The target is a DUF4258 domain-containing protein from Bacteria candidate phyla.

Target sequence: MELKFNYGKRELYLSHHAADRMFQRAGCRDIKEVSEKTAEIINNGFAAKIKLSRGTETVIAYKDFCIHIRENTITTVKYNNAYFCAA

Starting antibody Fv, with heavy (HC) and light (LC) chains each numbered sequentially: VH: EVQLVESGGGLVQPGRSLRLSCTTSGFTYNIKNISWFRQAPGKGLEWVGFIRDNSDGPTAEYAAFVKGRFTISRDDSRSIAYLQMTSLKPEDTAVYYCSRGPINDDGKTYWGQGTLVTVSS VL: DILMTQTPLSLSVTPGQPASISCKSSQSLDDDYVLHSLYWYLQKPGQSPQLLIYEIDDLASGVPERFSGSGSGTDFTLKIRRVEAEDVGVYYCMQYNPFSMTFGQGTKVEIK

Here is the predicted structure of the unmutated complex.
Amino acid sequence: MELKFNYGKRELYLSHHAADRMFQRAGCRDIKEVSEKTAEIINNGFAAKIKLSRGTETVIAYKDFCIHIRENTITTVKYNNAYFCAA
Amino acid sequence: EVQLVESGGGLVQPGRSLRLSCTTSGFTYNIKNISWFRQAPGKGLEWVGFIRDNSDGPTAEYAAFVKGRFTISRDDSRSIAYLQMTSLKPEDTAVYYCSRGPINDDGKTYWGQGTLVTVSS
Amino acid sequence: DILMTQTPLSLSVTPGQPASISCKSSQSLDDDYVLHSLYWYLQKPGQSPQLLIYEIDDLASGVPERFSGSGSGTDFTLKIRRVEAEDVGVYYCMQYNPFSMTFGQGTKVEIK
Repeated sequence: MELKFNYGKRELYLSHHAADRMFQRAGCRDIKEVSEKTAEIINNGFAAKIKLSRGTETVIAYKDFCIHIRENTITTVKYNNAYFCAA
Repeated sequence: EVQLVESGGGLVQPGRSLRLSCTTSGFTYNIKNISWFRQAPGKGLEWVGFIRDNSDGPTAEYAAFVKGRFTISRDDSRSIAYLQMTSLKPEDTAVYYCSRGPINDDGKTYWGQGTLVTVSS
Repeated sequence: DILMTQTPLSLSVTPGQPASISCKSSQSLDDDYVLHSLYWYLQKPGQSPQLLIYEIDDLASGVPERFSGSGSGTDFTLKIRRVEAEDVGVYYCMQYNPFSMTFGQGTKVEIK
């Protein structure tokens, strides 16, 4: 909740769920590493809007991971399969 | 202060080679996701290729017209990306730009000023 | 490869009037889970290109709010609500996916 990130003109917030995924999937060991990994993905990743049955999301993919963003909230972290970040 | 500078352009004969450099500075992160574009005199923008960073090292993608003639590489310790051009043809005459994307946390994609390559007898 | 077709190729506008530029892709940019993005650039006379809009409809930093982007599928639009003298130049759409980038032909905007 308190972790914030700039993306373009937007301020993004890391959800509790996405933080848990950073610990579980990205091997982060503390909140500082969660913040650093999330910023790395945002600042270097390929971003696109995808249409899902539940609405449009922004996905940012970098190296092994991608993050999903809905309404300025980073909702989860998934594995990046060659920039195919399906729901 | 963020900056990209292309260099290495000039006049070359058809069939020869030329290496362009894209020097970056002022970025918080390394020279990841560098793209090369070109613009022939009086014509539109055309993508040449880009280089990205993957877990297993950098990889590059190229426009179809390149057909193995150009190679993009990078030296992260010097914050430089390269465009090595071989078997140059008159139709490769253009201003060549490098650009750093994707969008940054400041909301911008950065471009250099360009370097002119003229391929002529 | 994805082909991007812009219309019109040239546009002469009275200051203060709206302008609209269409960009059409040869295949849908939202039909599968491969990521696609759509950008708009302006190249002012004698300058390098500058980003106007990223990800279909998000304004880049420093871009006036008179610019807007929209679209989906194969059809995308850039609009300028009220054209100003500083808006002259050539406008390009560009599709971007992890494997390639493709520009439209460009639309030259002039003040009449």

All structures and outcomes here are computed predictions, and none has been checked by experiment.

## Round 1: HC K32G + HC D53N + LC S37H

HC Lys32 touches target Asn44 and hydrogen-bonds to Tyr62, HC Asp53 forms a salt bridge with target Lys63, and LC Ser37 hydrogen-bonds to the backbone of target Ala47. For these replacements, predicted binding is far lower. The model finds no reliable pose. Removing several polar contacts at once may be responsible, but no single replacement can be blamed.

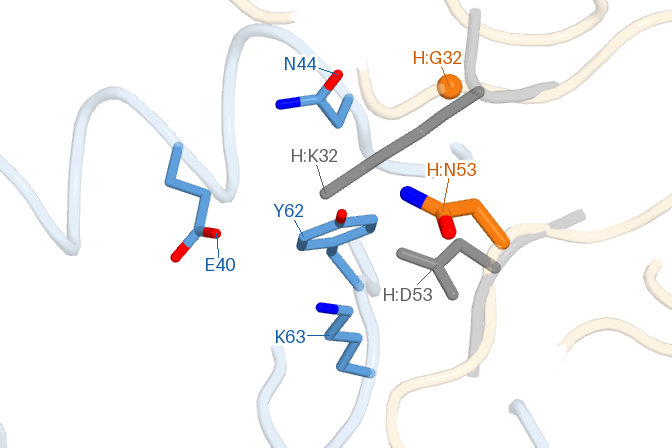
HC K32G + HC D53N near target Asn44, Tyr62 and Lys63, with old side chains gray, new ones orange and target residues blue. Here and below, any dashes link polar atoms that lie close in one sampled model; the text goes by what most predictions agree on, which may be fewer bonds.

## Round 2: HC N33L + LC L35D + LC Y96E

HC Asn33 grazes target Asn44. LC Leu35 rests on target Phe46, Ala48 and Val59, and LC Tyr96 shares that phenylalanine. Per the model, the combination probably impairs recognition severely. Its contacts cannot be placed with confidence, though burying two carboxylates against a hydrophobic patch is a plausible cost.

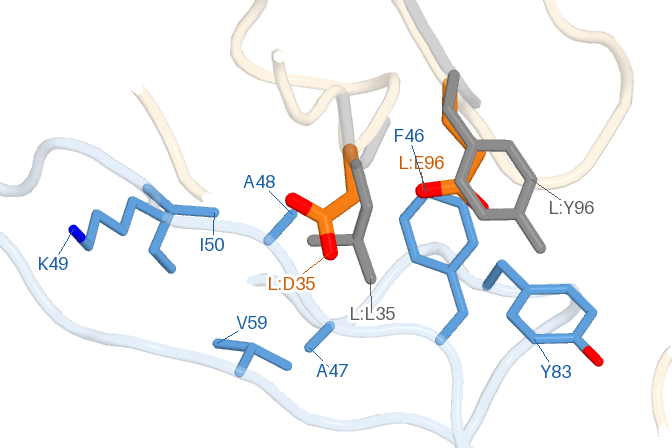
LC L35D + LC Y96E near target Phe46, Ala48 and Val59.

## Round 3: LC L35F

LC Leu35, in CDR-L1, covers the target strand residues Phe46, Ala48 and Val59. The predicted binding call for phenylalanine is about unchanged, so the starting design stays. The ring keeps those contacts and adds target Ile50, Ala61, Tyr83 and Cys85, while LC Glu55 loses its packing against target Ala47. The patch seems to accept a larger hydrophobic group without rewarding it.

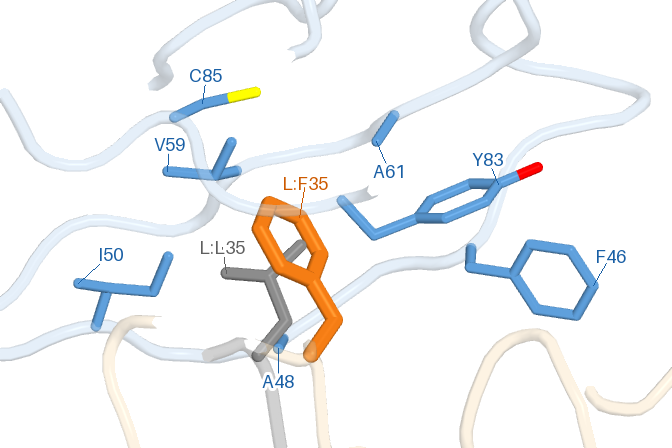
LC L35F among target Phe46, Ala48, Ile50, Val59 and Tyr83.

## Round 4: LC L35T

The same leucine, against target Phe46, Ala48 and Val59, now becomes threonine. With L35T, modelled binding weakens sharply, and no dependable pose emerges. Threonine is shorter and partly polar, so it probably cannot cover the patch as leucine and phenylalanine do.

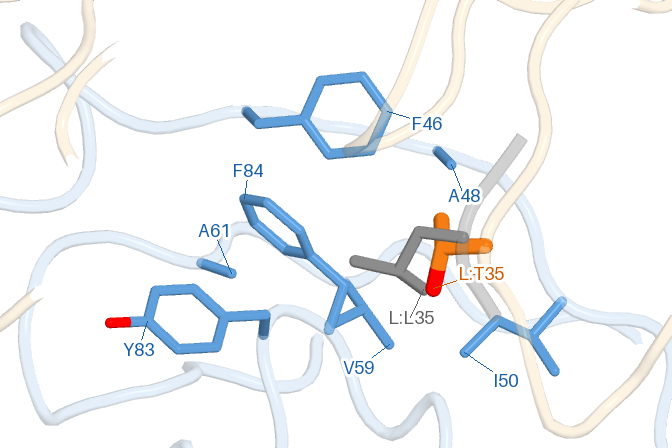
LC L35T near target Phe46, Ala48 and Val59.

## Round 5: HC Y29R

HC Tyr29, in CDR-H1, lies against the target helix residue Asn43 and hydrogen-bonds to it. For Y29R, predicted binding is roughly steady, and tyrosine stays. Arginine keeps the packing without the hydrogen bond, and LC Leu35 gains contact with target Cys85. That hydrogen bond appears dispensable.

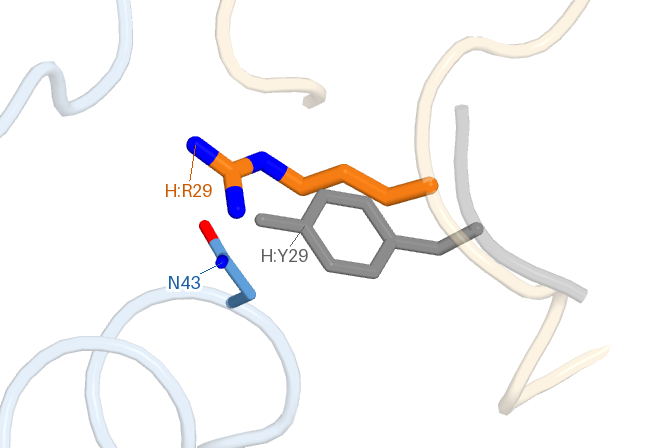
HC Y29R beside target Asn43.

## Round 6: HC N30S + HC D105S + LC N97S

HC Asn30 has no stable target contact, HC Asp105 in CDR-H3 leans on target Asn6, and LC Asn97 brushes target Phe46. Per the model, the three serines probably enhance recognition, and they are carried forward.

HC Ser105 hydrogen-bonds to target Asn43, while the other two only skim the target. Elsewhere, HC Asp53 gains a hydrogen bond to target Tyr62, and LC Leu35 pairs backbones with target Tyr83. A small hydroxyl may suit the amide of Asn43, but the gain belongs to the three replacements together.

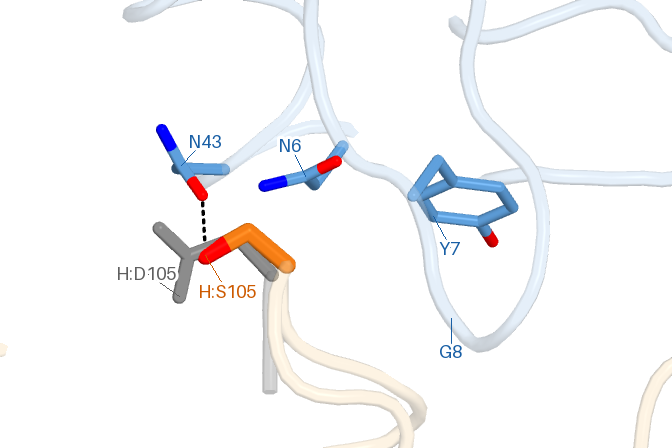
HC D105S with target Asn6, Tyr7, Gly8 and Asn43.

## Round 7: LC D57R

LC Asp57, in CDR-L2, forms a salt bridge with target Lys49. With D57R, computed binding weakens. Arginine still touches the lysine but brings a like charge, the likely penalty. LC Glu55 trades its backbone hydrogen bond to that lysine for a salt bridge, and LC Tyr33 pairs backbones with target Cys85, apparently without making up the loss.

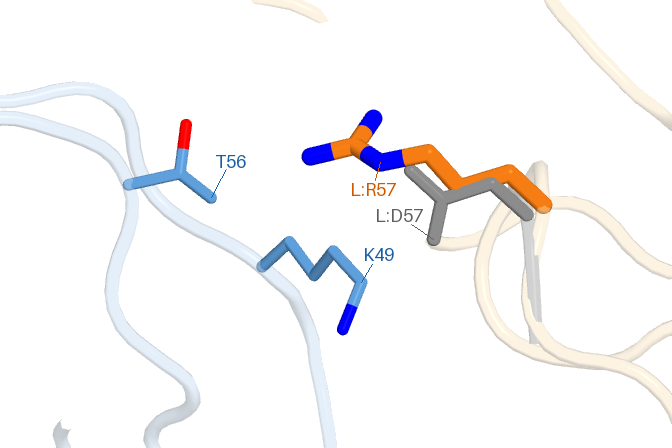
LC D57R near target Lys49 and Thr56.

## Round 8: LC D58W

Neighbouring LC Asp58 also pairs with the charge of target Lys49. The model calls binding weakened relative to the best design so far. Tryptophan lies against target Arg10 instead, and although a few contacts form elsewhere, LC Glu55 again loses its backbone hydrogen bond to target Lys49. The bulky ring may disturb how the loop sits.

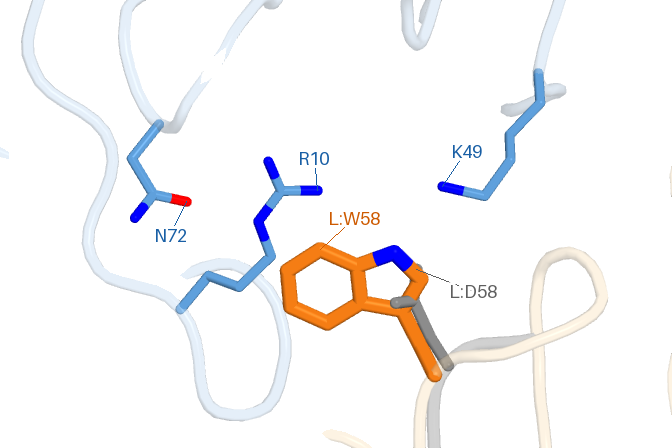
LC D58W near target Arg10, Lys49 and Asn72.

## Round 9: LC V34D

LC Val34, in CDR-L1, makes only glancing contact with target Tyr83. With V34D, predicted binding holds about steady, and valine stays. Aspartate just reaches target Phe84, and the backbone bond between LC Leu35 and target Tyr83 disappears. The charge is probably tolerated because it sits at the rim of the hydrophobic patch.

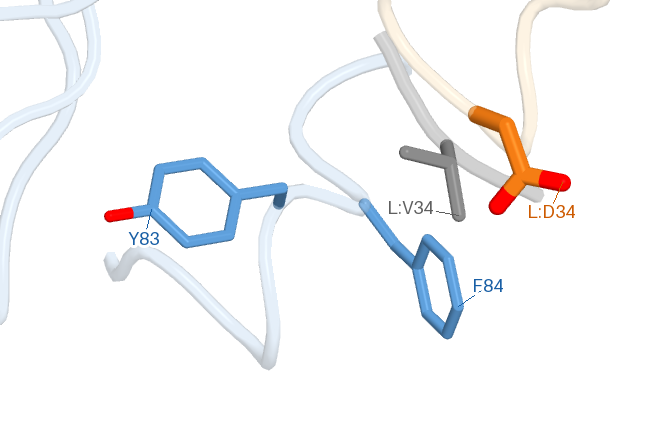
LC V34D beside target Tyr83 and Phe84.

## Round 10: LC D32S + LC S37Y + LC Y54W

In the best design so far, LC Asp32 touches target Ala86, LC Ser37 grazes target Phe46 and Ala47, and LC Tyr54 skims target Tyr7 through Lys9. For this set, expected binding is lower.

LC Ser32 brushes target Lys51, LC Tyr37 lies along target Ala47 through Lys49, and LC Trp54 covers target Tyr7 and Gly8. However, LC Leu35 loses its contact with target Val59 and its backbone bond to Tyr83. Added bulk may displace CDR-L1, though this round cannot separate the replacements.

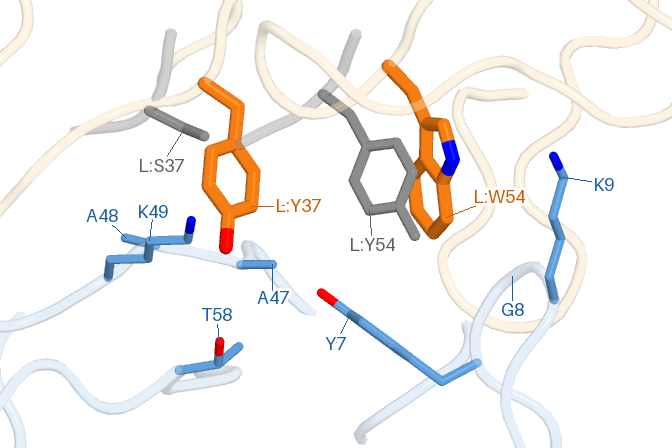
LC S37Y + LC Y54W with target Tyr7, Gly8, Ala47, Ala48 and Lys49.

## Round 11: HC K32Q

HC Lys32, in CDR-H1, now rests on target Asn44 alone. Per the model, K32Q probably leaves recognition intact, and it is not adopted. Glutamine makes the same contact, suggesting that the positive charge is unnecessary.

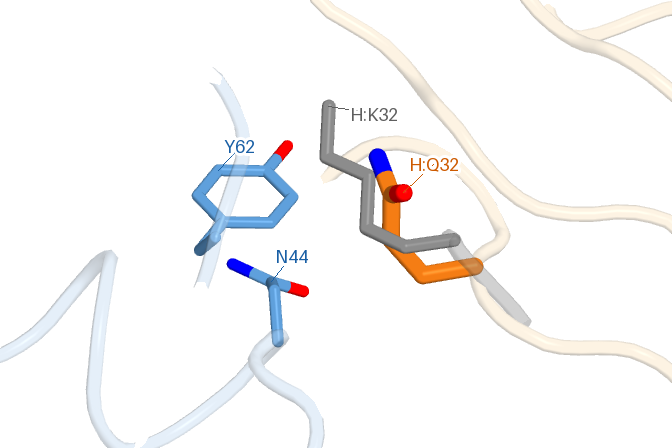
HC K32Q near target Asn44 and Tyr62.

## Round 12: HC Y29S + LC L35D + LC D58N

HC Tyr29 engages target Asn43, LC Leu35 covers the hydrophobic patch, and LC Asp58 bridges to target Lys49. The computed call is greatly weakened binding, with no trustworthy pose. The replacements are confounded, but rounds 2 and 4 make a polar residue at LC position 35 the leading suspect.

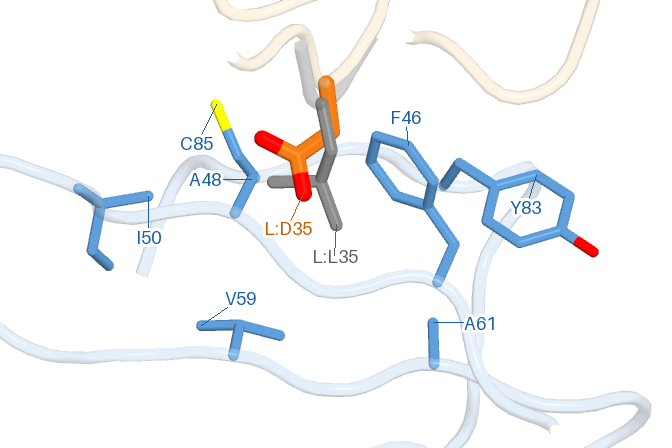
LC L35D near target Phe46, Ala48, Val59 and Cys85.

## Round 13: HC R100Q

HC Arg100, in CDR-H3, has no persistent contact with the target. With R100Q, predicted binding weakens. Glutamine has none either, and HC Tyr29 loses its packing against target Asn43. Direct contacts do not explain the result, and an effect on loop shape is only a possibility.

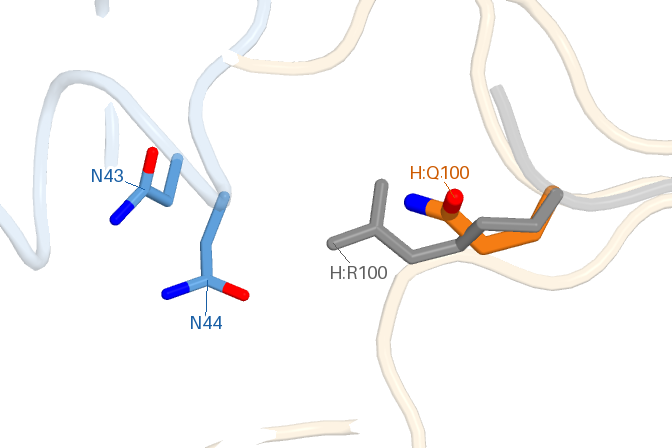
HC R100Q with target Asn43 and Asn44.

## Round 14: LC D58P

Proline replaces LC Asp58, a salt-bridge partner of target Lys49. For D58P, modelled binding is about steady, and aspartate stays. Proline hardly reaches the lysine, so this bridge appears expendable. That points to tryptophan's bulk, more than the lost charge, as the problem in round 8.

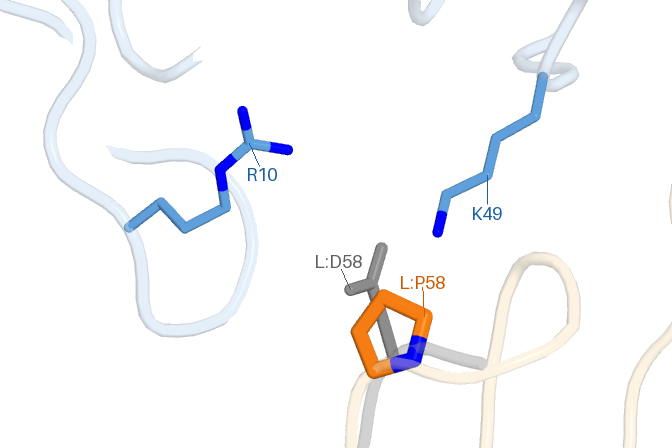
LC D58P near target Arg10 and Lys49.

## Round 15: HC N104R

HC Asn104, in CDR-H3, shares a backbone-to-backbone hydrogen bond with target Gly8. Per the model, N104R probably enhances recognition, and it joins the best design so far.

Arginine keeps that bond, lies against target Tyr7 and Ile42, and hydrogen-bonds to the backbones of target Ile42 and Gly45. Its own backbone bonds to target Asn43, with which HC Ile103 and HC Ser105 also gain contacts, while HC Arg100 now bonds to target Asn44. The long side chain likely delivers hydrogen-bond donors to exposed carbonyls at the end of the helix, beyond asparagine's reach.

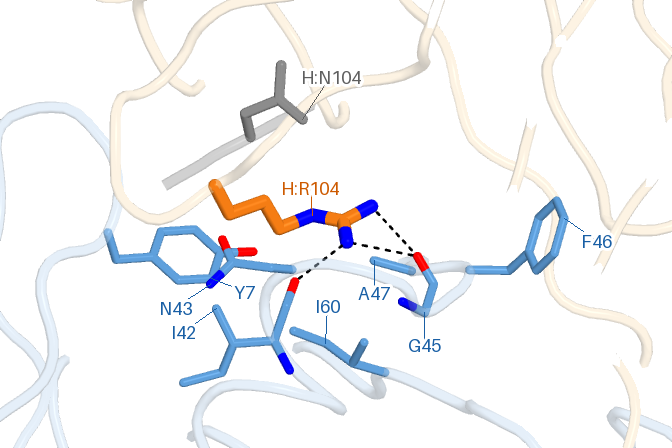
HC N104R among target Tyr7, Ile42, Asn43 and Gly45.

## Round 16: LC Y54W

The framework residue LC Tyr54 now sits against target Tyr7. With Y54W, predicted binding improves, and the replacement is kept. Tryptophan spans target Tyr7 and Gly8, probably because its broader ring can lie over the unshielded glycine backbone. The loss in round 10 may therefore reflect the accompanying replacements, although CDR-H3 has also changed since then.

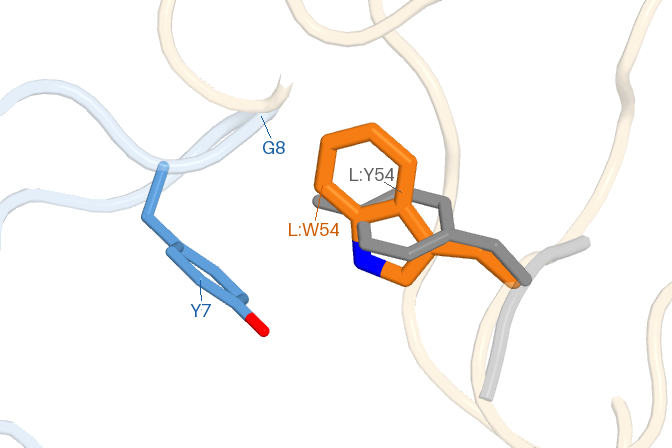
LC Y54W beside target Tyr7 and Gly8.

## The resulting design

The overall best design carries HC N30S + HC N104R + HC D105S + LC Y54W + LC N97S. It is predicted to bind far better than the start, with a confidently modelled interface.

Final sequence: VH: EVQLVESGGGLVQPGRSLRLSCTTSGFTYSIKNISWFRQAPGKGLEWVGFIRDNSDGPTAEYAAFVKGRFTISRDDSRSIAYLQMTSLKPEDTAVYYCSRGPIRSDGKTYWGQGTLVTVSS VL: DILMTQTPLSLSVTPGQPASISCKSSQSLDDDYVLHSLYWYLQKPGQSPQLLIWEIDDLASGVPERFSGSGSGTDFTLKIRRVEAEDVGVYYCMQYSPFSMTFGQGTKVEIK

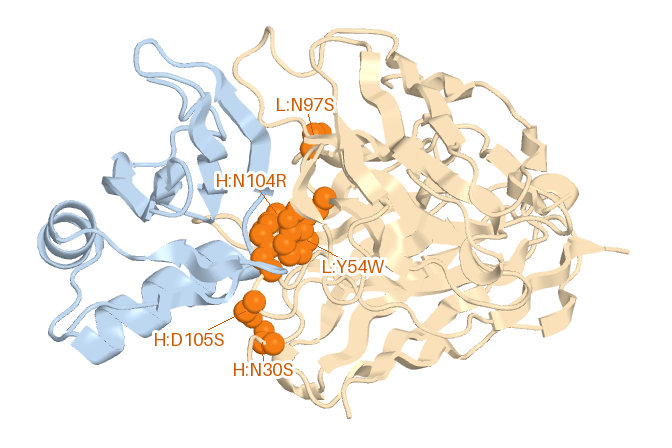
The whole final complex, with the target pale blue, the binder pale orange and side chains that differ from the start as orange spheres.

## What this target wants

The predictions favor a sizeable hydrophobic residue, leucine or phenylalanine, at LC position 35, over target Ala48, Ile50 and Val59. Nearby, HC Phe50, HC Arg52, LC Tyr96 and LC Pro98 surround target Phe46, though none is tested alone. Around target Tyr7, Gly8 and the end of the helix, the model prefers tryptophan at LC 54 and arginine at HC 104. It also favors keeping HC Arg100, the three serines of round 6 as a set, and LC Asp57 opposite target Lys49.

HC positions 29 and 32 and LC positions 34 and 58 each tolerate a quite different side chain without predicted gain. The predictions argue against small polar or acidic residues at LC 35, positive charge at LC 57, a bulky ring at LC 58, and removing several polar contacts at once.